Mutating a minibinder against a Gordonia MerR family regulator

How can a small helical protein hold a surface where oily side chains alternate with charges and exposed backbone? This site on a putative MerR family transcriptional regulator from Gordonia spans helices and loops, and a binder must cover its nonpolar patches without stranding polar groups away from water. All structures and binding outcomes here are computer predictions, not measurements.

The target sequence is: MQISELAATTGHTVATVKFYLRTGLLPPGERTSATRATYDADHVQRLRLIRALIDVGGLSLAQVQQVLEVLGGEDRSPTEVLGAAYFALAGRAPTESDGRVRKVLVELGWAPLSHDPYLARLEEVVIALDDLGVPISDDALRTYARAAMDVATVDIDRADISSNQMTNLSKGLTTMAAGTILYEPILTGLRRLAHAEITISRYGRPTPADDERAHDKMGE

The starting 65-residue binder is: SMLTFHLAMIAAGYILDQGGIKSPKARRLAKELVKEVVDIVNKTEDPKEAVAKVEKAIDKKAAKL

Modelled complex:
Amino acid sequence: MQISELAATTGHTVATVKFYLRTGLLPPGERTSATRATYDADHVQRLRLIRALIDVGGLSLAQVQQVLEVLGGEDRSPTEVLGAAYFALAGRAPTESDGRVRKVLVELGWAPLSHDPYLARLEEVVIALDDLGVPISDDALRTYARAAMDVATVDIDRADISSNQMTNLSKGLTTMAAGTILYEPILTGLRRLAHAEITISRYGRPTPADDERAHDKMGE
Amino acid sequence: SMLTFHLAMIAAGYILDQGGIKSPKARRLAKELVKEVVDIVNKTEDPKEAVAKVEKAIDKKAAKL
């Protein structure tokens, strides 16, 4: 397909696709003349991944570049590629903490690696909340962990359907992104809607006293 | 196994994050560590014990960076 069709099909402008070609985020197409090239399904898949990482995942272009640089490397094992992508997506932060989050998770029967960048990030978040005077309790952390387990169980059960895709690196990365990045807005959005629902239920409904006043005015 | 893959992914990712994704030394150490992780998981029946052994292996390998 031509560059204009590639851009339209993947939700990019031609200018953006040309930028990705210049910067190496998108590999070159097959040249048909001095000024034209054709693009294939691999280019479509790459551009859809870039758009998903930016628009849905909220990654910076620098983070996307790190992920894609791993995909473009030669002689890289699947664990090398997916490990590097996993750390890039987490946005690692320094850890100087007493391991409070880890302790709560271990008490729940979890066995997290201390080197997991998401654990390090959560430890930093908990410290920051304490410093801001809005601490999170251990009971709240347990509630969040149990809710996260329910959601992650759904994600893992879906991944088992596609487990035979481990031989395809691009599909392996897409599966990891779907379980880590593309489904994240579903969870965060539903949490926001649940906040609104609870607010309406607790504060938007008439109280018994309000109902009595309204009833008395109408029945009188 | 899913456990082996998950632990190997974190182990390799950590070494590459600490030593540089393009570093030949970090890449060599990450590959060596992945082999150690596979061996640990295969020889350790309890998954939680396997995690503890992998943590020590990661620390030892990172020290060589």

Binder helix 1 lies against target Leu82, Tyr86 and Phe87, the following loop and helix 2 meet the region around target Arg76, and helix 3 runs along the target loop bearing Leu113, Ser114 and His115. Below, residues numbered up to 65 are the binder's, and higher ones are the target's. Each variant is made from and compared with the incumbent, the best design so far.

How would predicted binding shift if the binder took on I10H? It would likely weaken. Ile10 in helix 1 nestles among target Tyr86, Phe87, Leu113, His115 and Asp116. Histidine adds a hydrogen bond to the Ser114 backbone but gives up Tyr86 and His115, and helix 3 loses contacts too. A polar ring seems a poor trade for branched hydrocarbon here, so Ile10 stays.

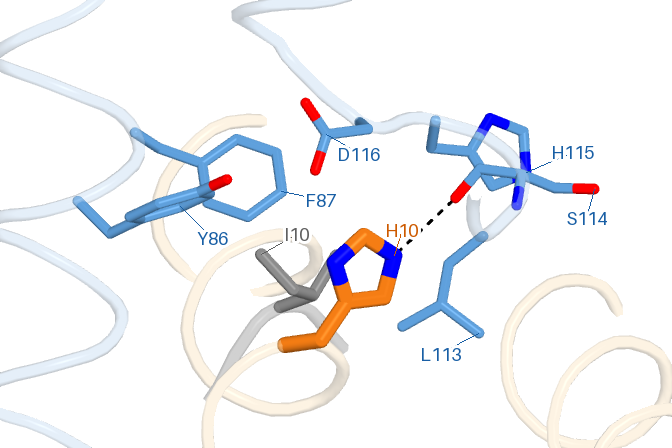
I10H is shown with the old side chain in gray, the new one in orange, and target residues including Tyr86, Phe87 and Ser114 in blue. Each close-up shows one of several predicted models, with close polar atoms joined by dashes; the text goes by what most predictions agree on, which may be fewer bonds.

Is the E55R+I58F variant predicted to gain or lose affinity? It loses a great deal, and no reliable bound arrangement emerges. In the incumbent's helix 3, Glu55 forms a salt bridge with target Arg102 and hydrogen bonds with Ser114, while Ile58 rests against Leu113 and His115. Reversed charge or added bulk could disrupt this patch, but their effects cannot be separated. Neither mutation is kept.

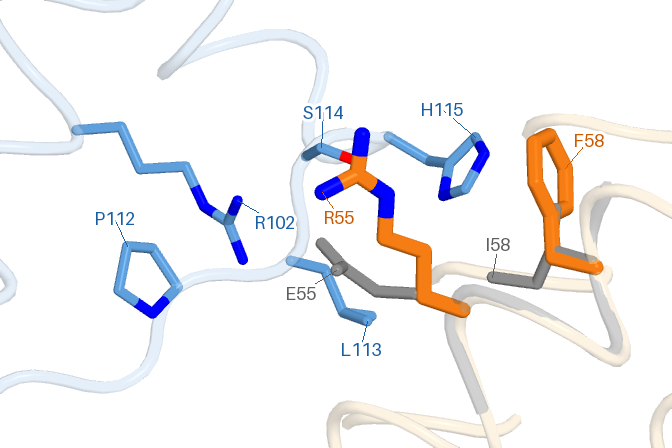
E55R+I58F is laid onto the earlier design's pose, beside target Arg102, Leu113, Ser114 and His115.

What is the expected affinity change for the A12T variant? An increase. Ala12 in helix 1 only grazes target Thr79 and Glu80, whereas threonine settles against them. Its slightly larger, partly polar side chain plausibly fills spare room at this polar edge. The variant becomes the incumbent.

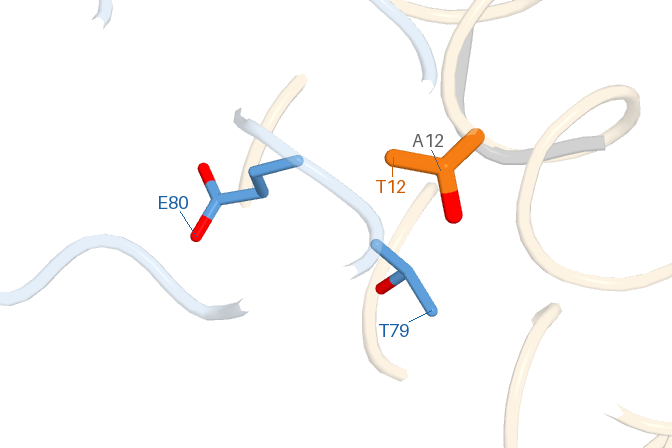
A12T is shown with target Thr79 and Glu80.

How does modelled binding shift, if at all, with Y14E? It shifts sharply downward. Tyr14 in helix 1 lies against target Phe87 and His115. Glutamate still reaches them, while binder Glu55 moves its packing from His115 to Ser114. A flexible, charged side chain probably cannot replace tyrosine's hydroxyl-bearing ring beside these aromatic neighbors. Tyr14 is retained.

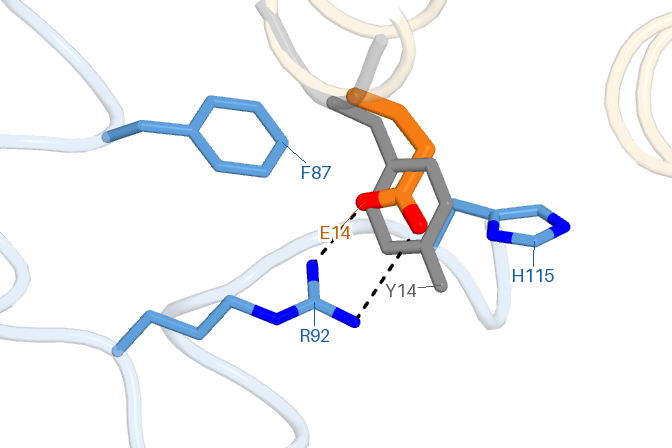
Y14E is shown with target Phe87, Arg92 and His115.

How would computed binding respond if the binder took on F5Y? It would likely weaken. Phe5, early in helix 1, touches target Thr79 and Leu82, but tyrosine keeps only Leu82. The added hydroxyl may displace the ring or be costly to remove from water. Phe5 stays.

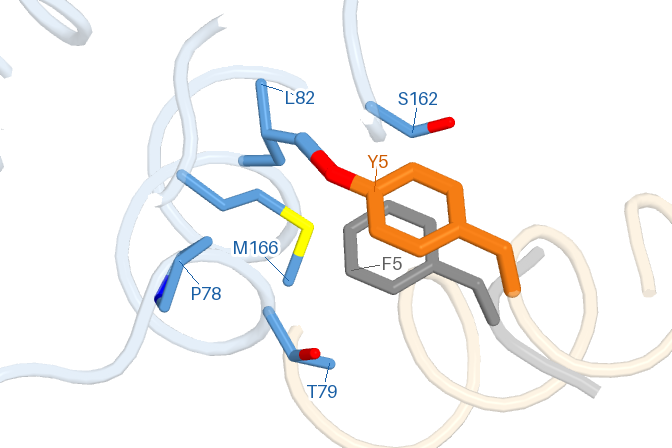
F5Y is shown with target Pro78, Thr79 and Leu82.

Does the K48F variant gain or lose predicted affinity? It loses heavily and is set aside. Lys48 in helix 3 only brushes target Gly109 and Ala111 in the incumbent, yet with phenylalanine the binder cannot be placed with confidence. Such light contacts do not explain so large a loss.

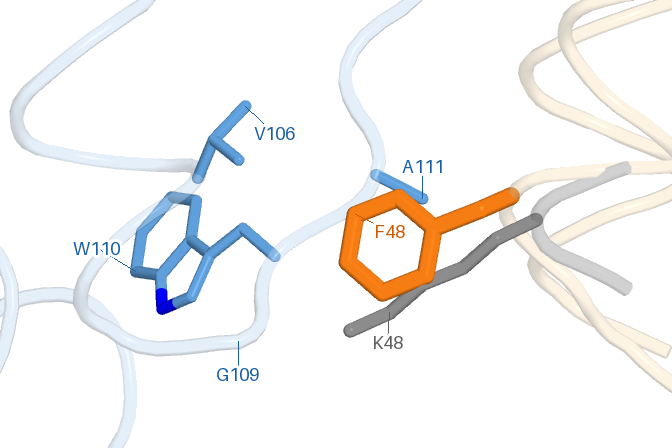
K48F is shown with target Gly109, Trp110 and Ala111.

What affinity change is expected for Y14F? A large decrease. Phenylalanine preserves the packing of Tyr14 against target Phe87 and His115, and binder Ala8 even gains contact with Thr79. The result suggests that the tyrosine hydroxyl matters, although the contacts do not show why. The incumbent stands.

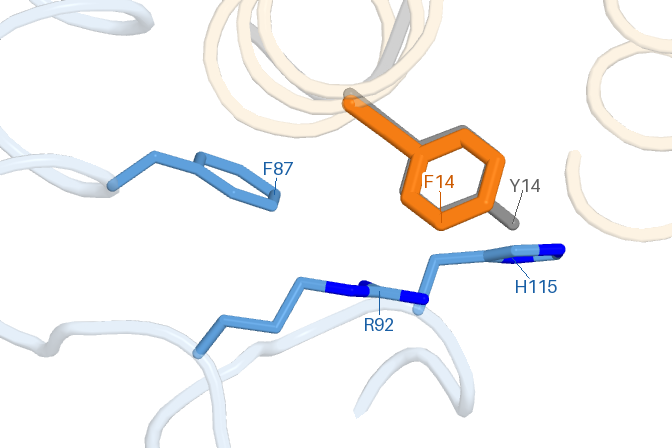
Y14F is shown with target Phe87, Arg92 and His115.

Which way, if any, does predicted binding move with I21H? It moves upward. Ile21, in the loop after helix 1, touches target Val70 and Ala84 and hydrogen bonds through its backbone to Arg76. Histidine keeps all of this except Ala84. Elsewhere, binder Met9 gains Met176 and Ile58 gains Leu113, while Phe5 loses Thr79 and Tyr14 loses Phe87. A more polar residue may suit this charged neighborhood, though the mixed changes offer no clear cause. I21H is carried forward.

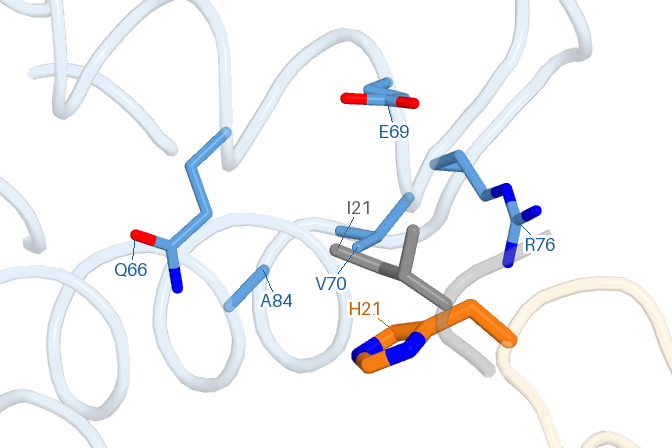
I21H is shown with target Glu69, Val70, Arg76 and Ala84.

How would modelled binding shift if the binder took on E55P? It would likely weaken severely, with no dependable complex predicted. Glu55 pairs with target Arg102, hydrogen bonds to Ser114 and lies along Leu113 to His115. Proline removes the carboxylate and a backbone amide hydrogen, so it probably both breaks these polar links and distorts helix 3. It is not adopted.

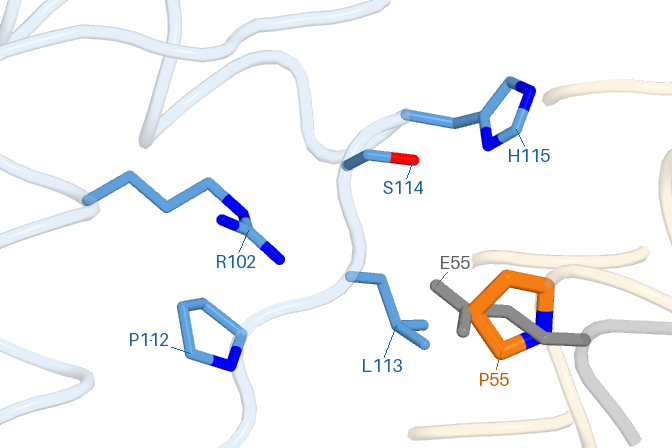
E55P is shown with target Arg102, Leu113, Ser114 and His115.

Is the D17A+E55D variant computed to gain or lose affinity? It gains affinity. In helix 1, Asp17 touches target Phe87, whereas Ala17 meets Pro94, and nearby Tyr14 picks up Phe87, Pro94 and Thr95. In helix 3, the shorter Asp55 gives up the Arg102 salt bridge but keeps its hydrogen bonding to Ser114 and extends it to His115. Binder Ile10 loses His115, and Ile58 loses Leu113. A closer fit to the target's loops may outweigh these losses, but neither mutation can be credited alone. Both enter the incumbent.

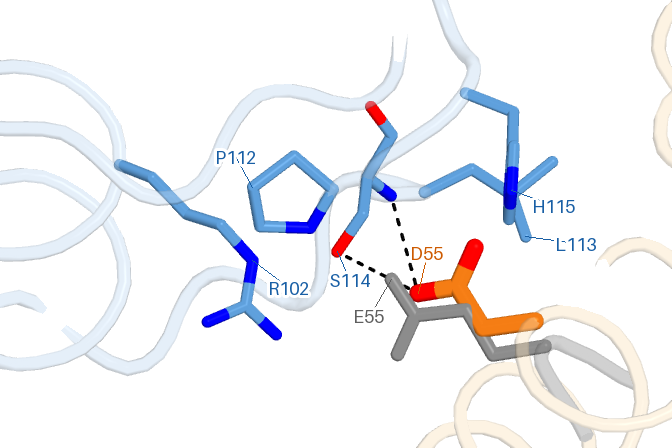
E55D is shown with target Arg102, Leu113, Ser114 and His115.

What is the expected affinity change for G13P+V51I? A steep decrease. Gly13 in helix 1 scarcely reaches target Gly83 and Phe87, while proline presses against them. In helix 3, Ile51 meets Ala111 and Leu113 just as valine does. Some contacts appear elsewhere, but binder Thr12 loses Thr79, His21 loses Val70, and Arg27 loses a salt bridge to Glu74. Proline may bend or crowd helix 1, though isoleucine could also contribute. Both are dropped.

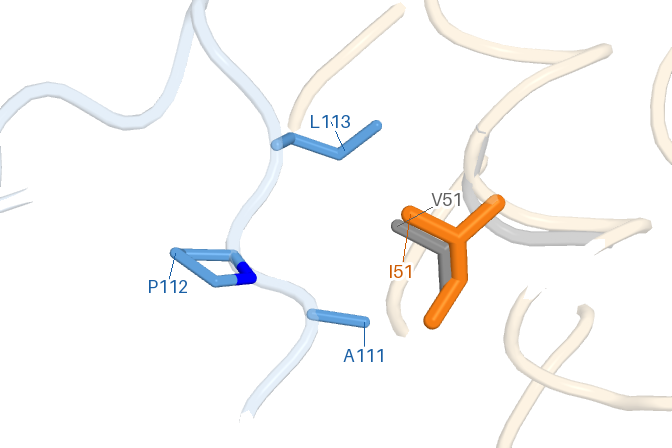
V51I is shown with target Ala111, Pro112 and Leu113.

How does predicted binding shift, if at all, with Y14A? It shifts far downward. Tyr14 now spans target Phe87, Pro94, Thr95 and His115, and alanine reaches only Phe87. Binder Ala17 and Gln18 also lose Pro94, suggesting that tyrosine helps hold that target loop against helix 1. Tyr14 remains.

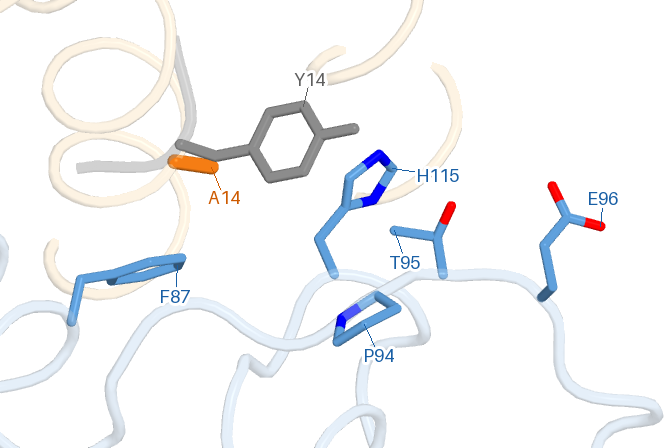
Y14A is shown with target Phe87, Pro94, Thr95 and His115.

How would computed binding change if the binder took on G13R? It would probably weaken greatly, and no trustworthy placement is found. Gly13 faces target Gly83 and Phe87 with minimal contact. Its lack of a side chain may let the helices approach closely, leaving no room for a long, charged arginine. Glycine stays.

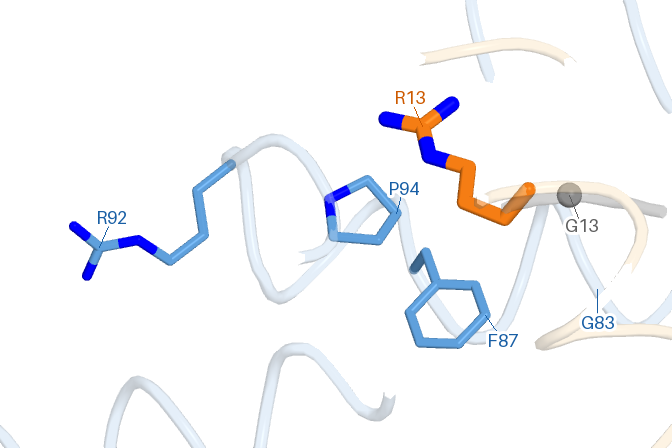
G13R is shown with target Gly83, Phe87, Arg92 and Pro94.

Does the A8S+I10R variant gain or lose modelled affinity? It loses by a wide margin. In helix 1, Ser8 skims target Thr79 much as alanine does. Arg10 keeps isoleucine's packing against Tyr86 and Leu113, adding a hydrogen bond to Tyr86 and a salt bridge to Asp116, while binder Arg27 loses its bridge to Glu74. Burying a charge may cost more than the new bonds repay, although serine's share is unknown. Neither is kept.

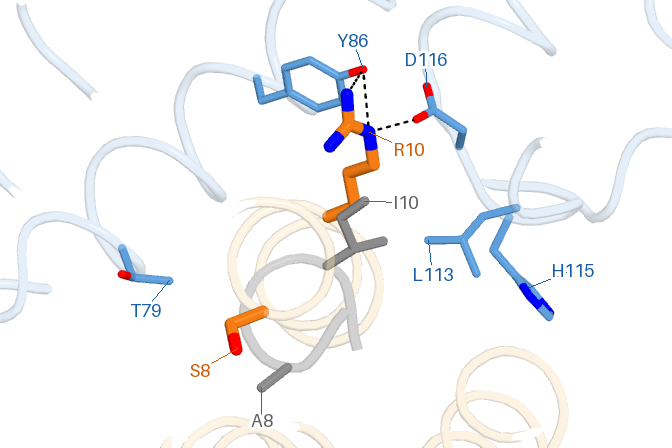
A8S+I10R is shown with target Thr79, Tyr86, Leu113 and Asp116.

What change in affinity is expected for D55L? A large decrease, with no convincing bound structure. Asp55 hydrogen bonds to target Ser114, including its backbone, and to His115. Leucine has a similar branched shape but no side-chain oxygens to accept such bonds, which probably explains the loss. Asp55 is retained.

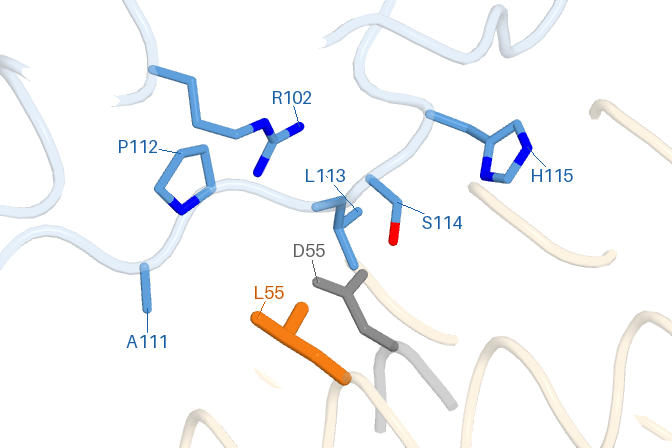
D55L is shown with target Leu113, Ser114 and His115.

The best design overall carries A12T+D17A+I21H+E55D and is predicted to bind far better than the starting binder.

Its sequence is: SMLTFHLAMIATGYILAQGGHKSPKARRLAKELVKEVVDIVNKTEDPKEAVAKVDKAIDKKAAKL

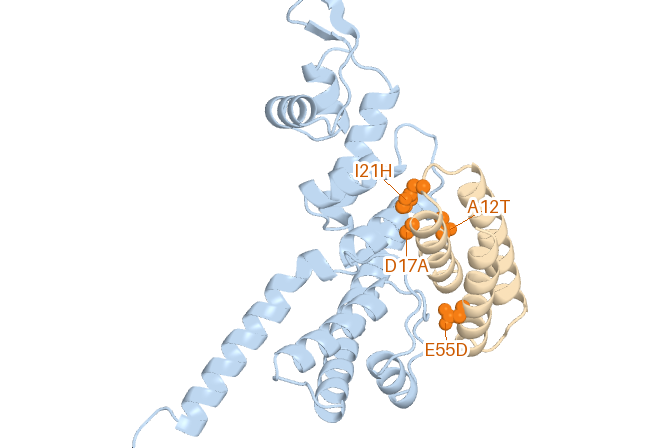
The whole final complex is shown with the target in pale blue, the binder in pale orange, and side chains that differ from the start as orange spheres.

For this target, the predictions favor a largely nonpolar face on binder helix 1, with Phe5 against target Leu82, Ile10 between Tyr86 and Leu113, and a complete tyrosine at position 14 reaching Phe87, Pro94 and His115. Small residues suit the positions around them: Thr12, Gly13 and Ala17, the last tested only alongside Asp55. In the binder loop, histidine is preferred to isoleucine at position 21. On helix 3, the predictions favor Lys48 over phenylalanine and a carboxylate at position 55 that hydrogen bonds to the target's Ser114 loop. They argue against polar or charged replacements for Ile10, a hydroxyl on Phe5, bulk at position 13, trimming Tyr14, losing the acid at position 55, and proline within the contacting helices.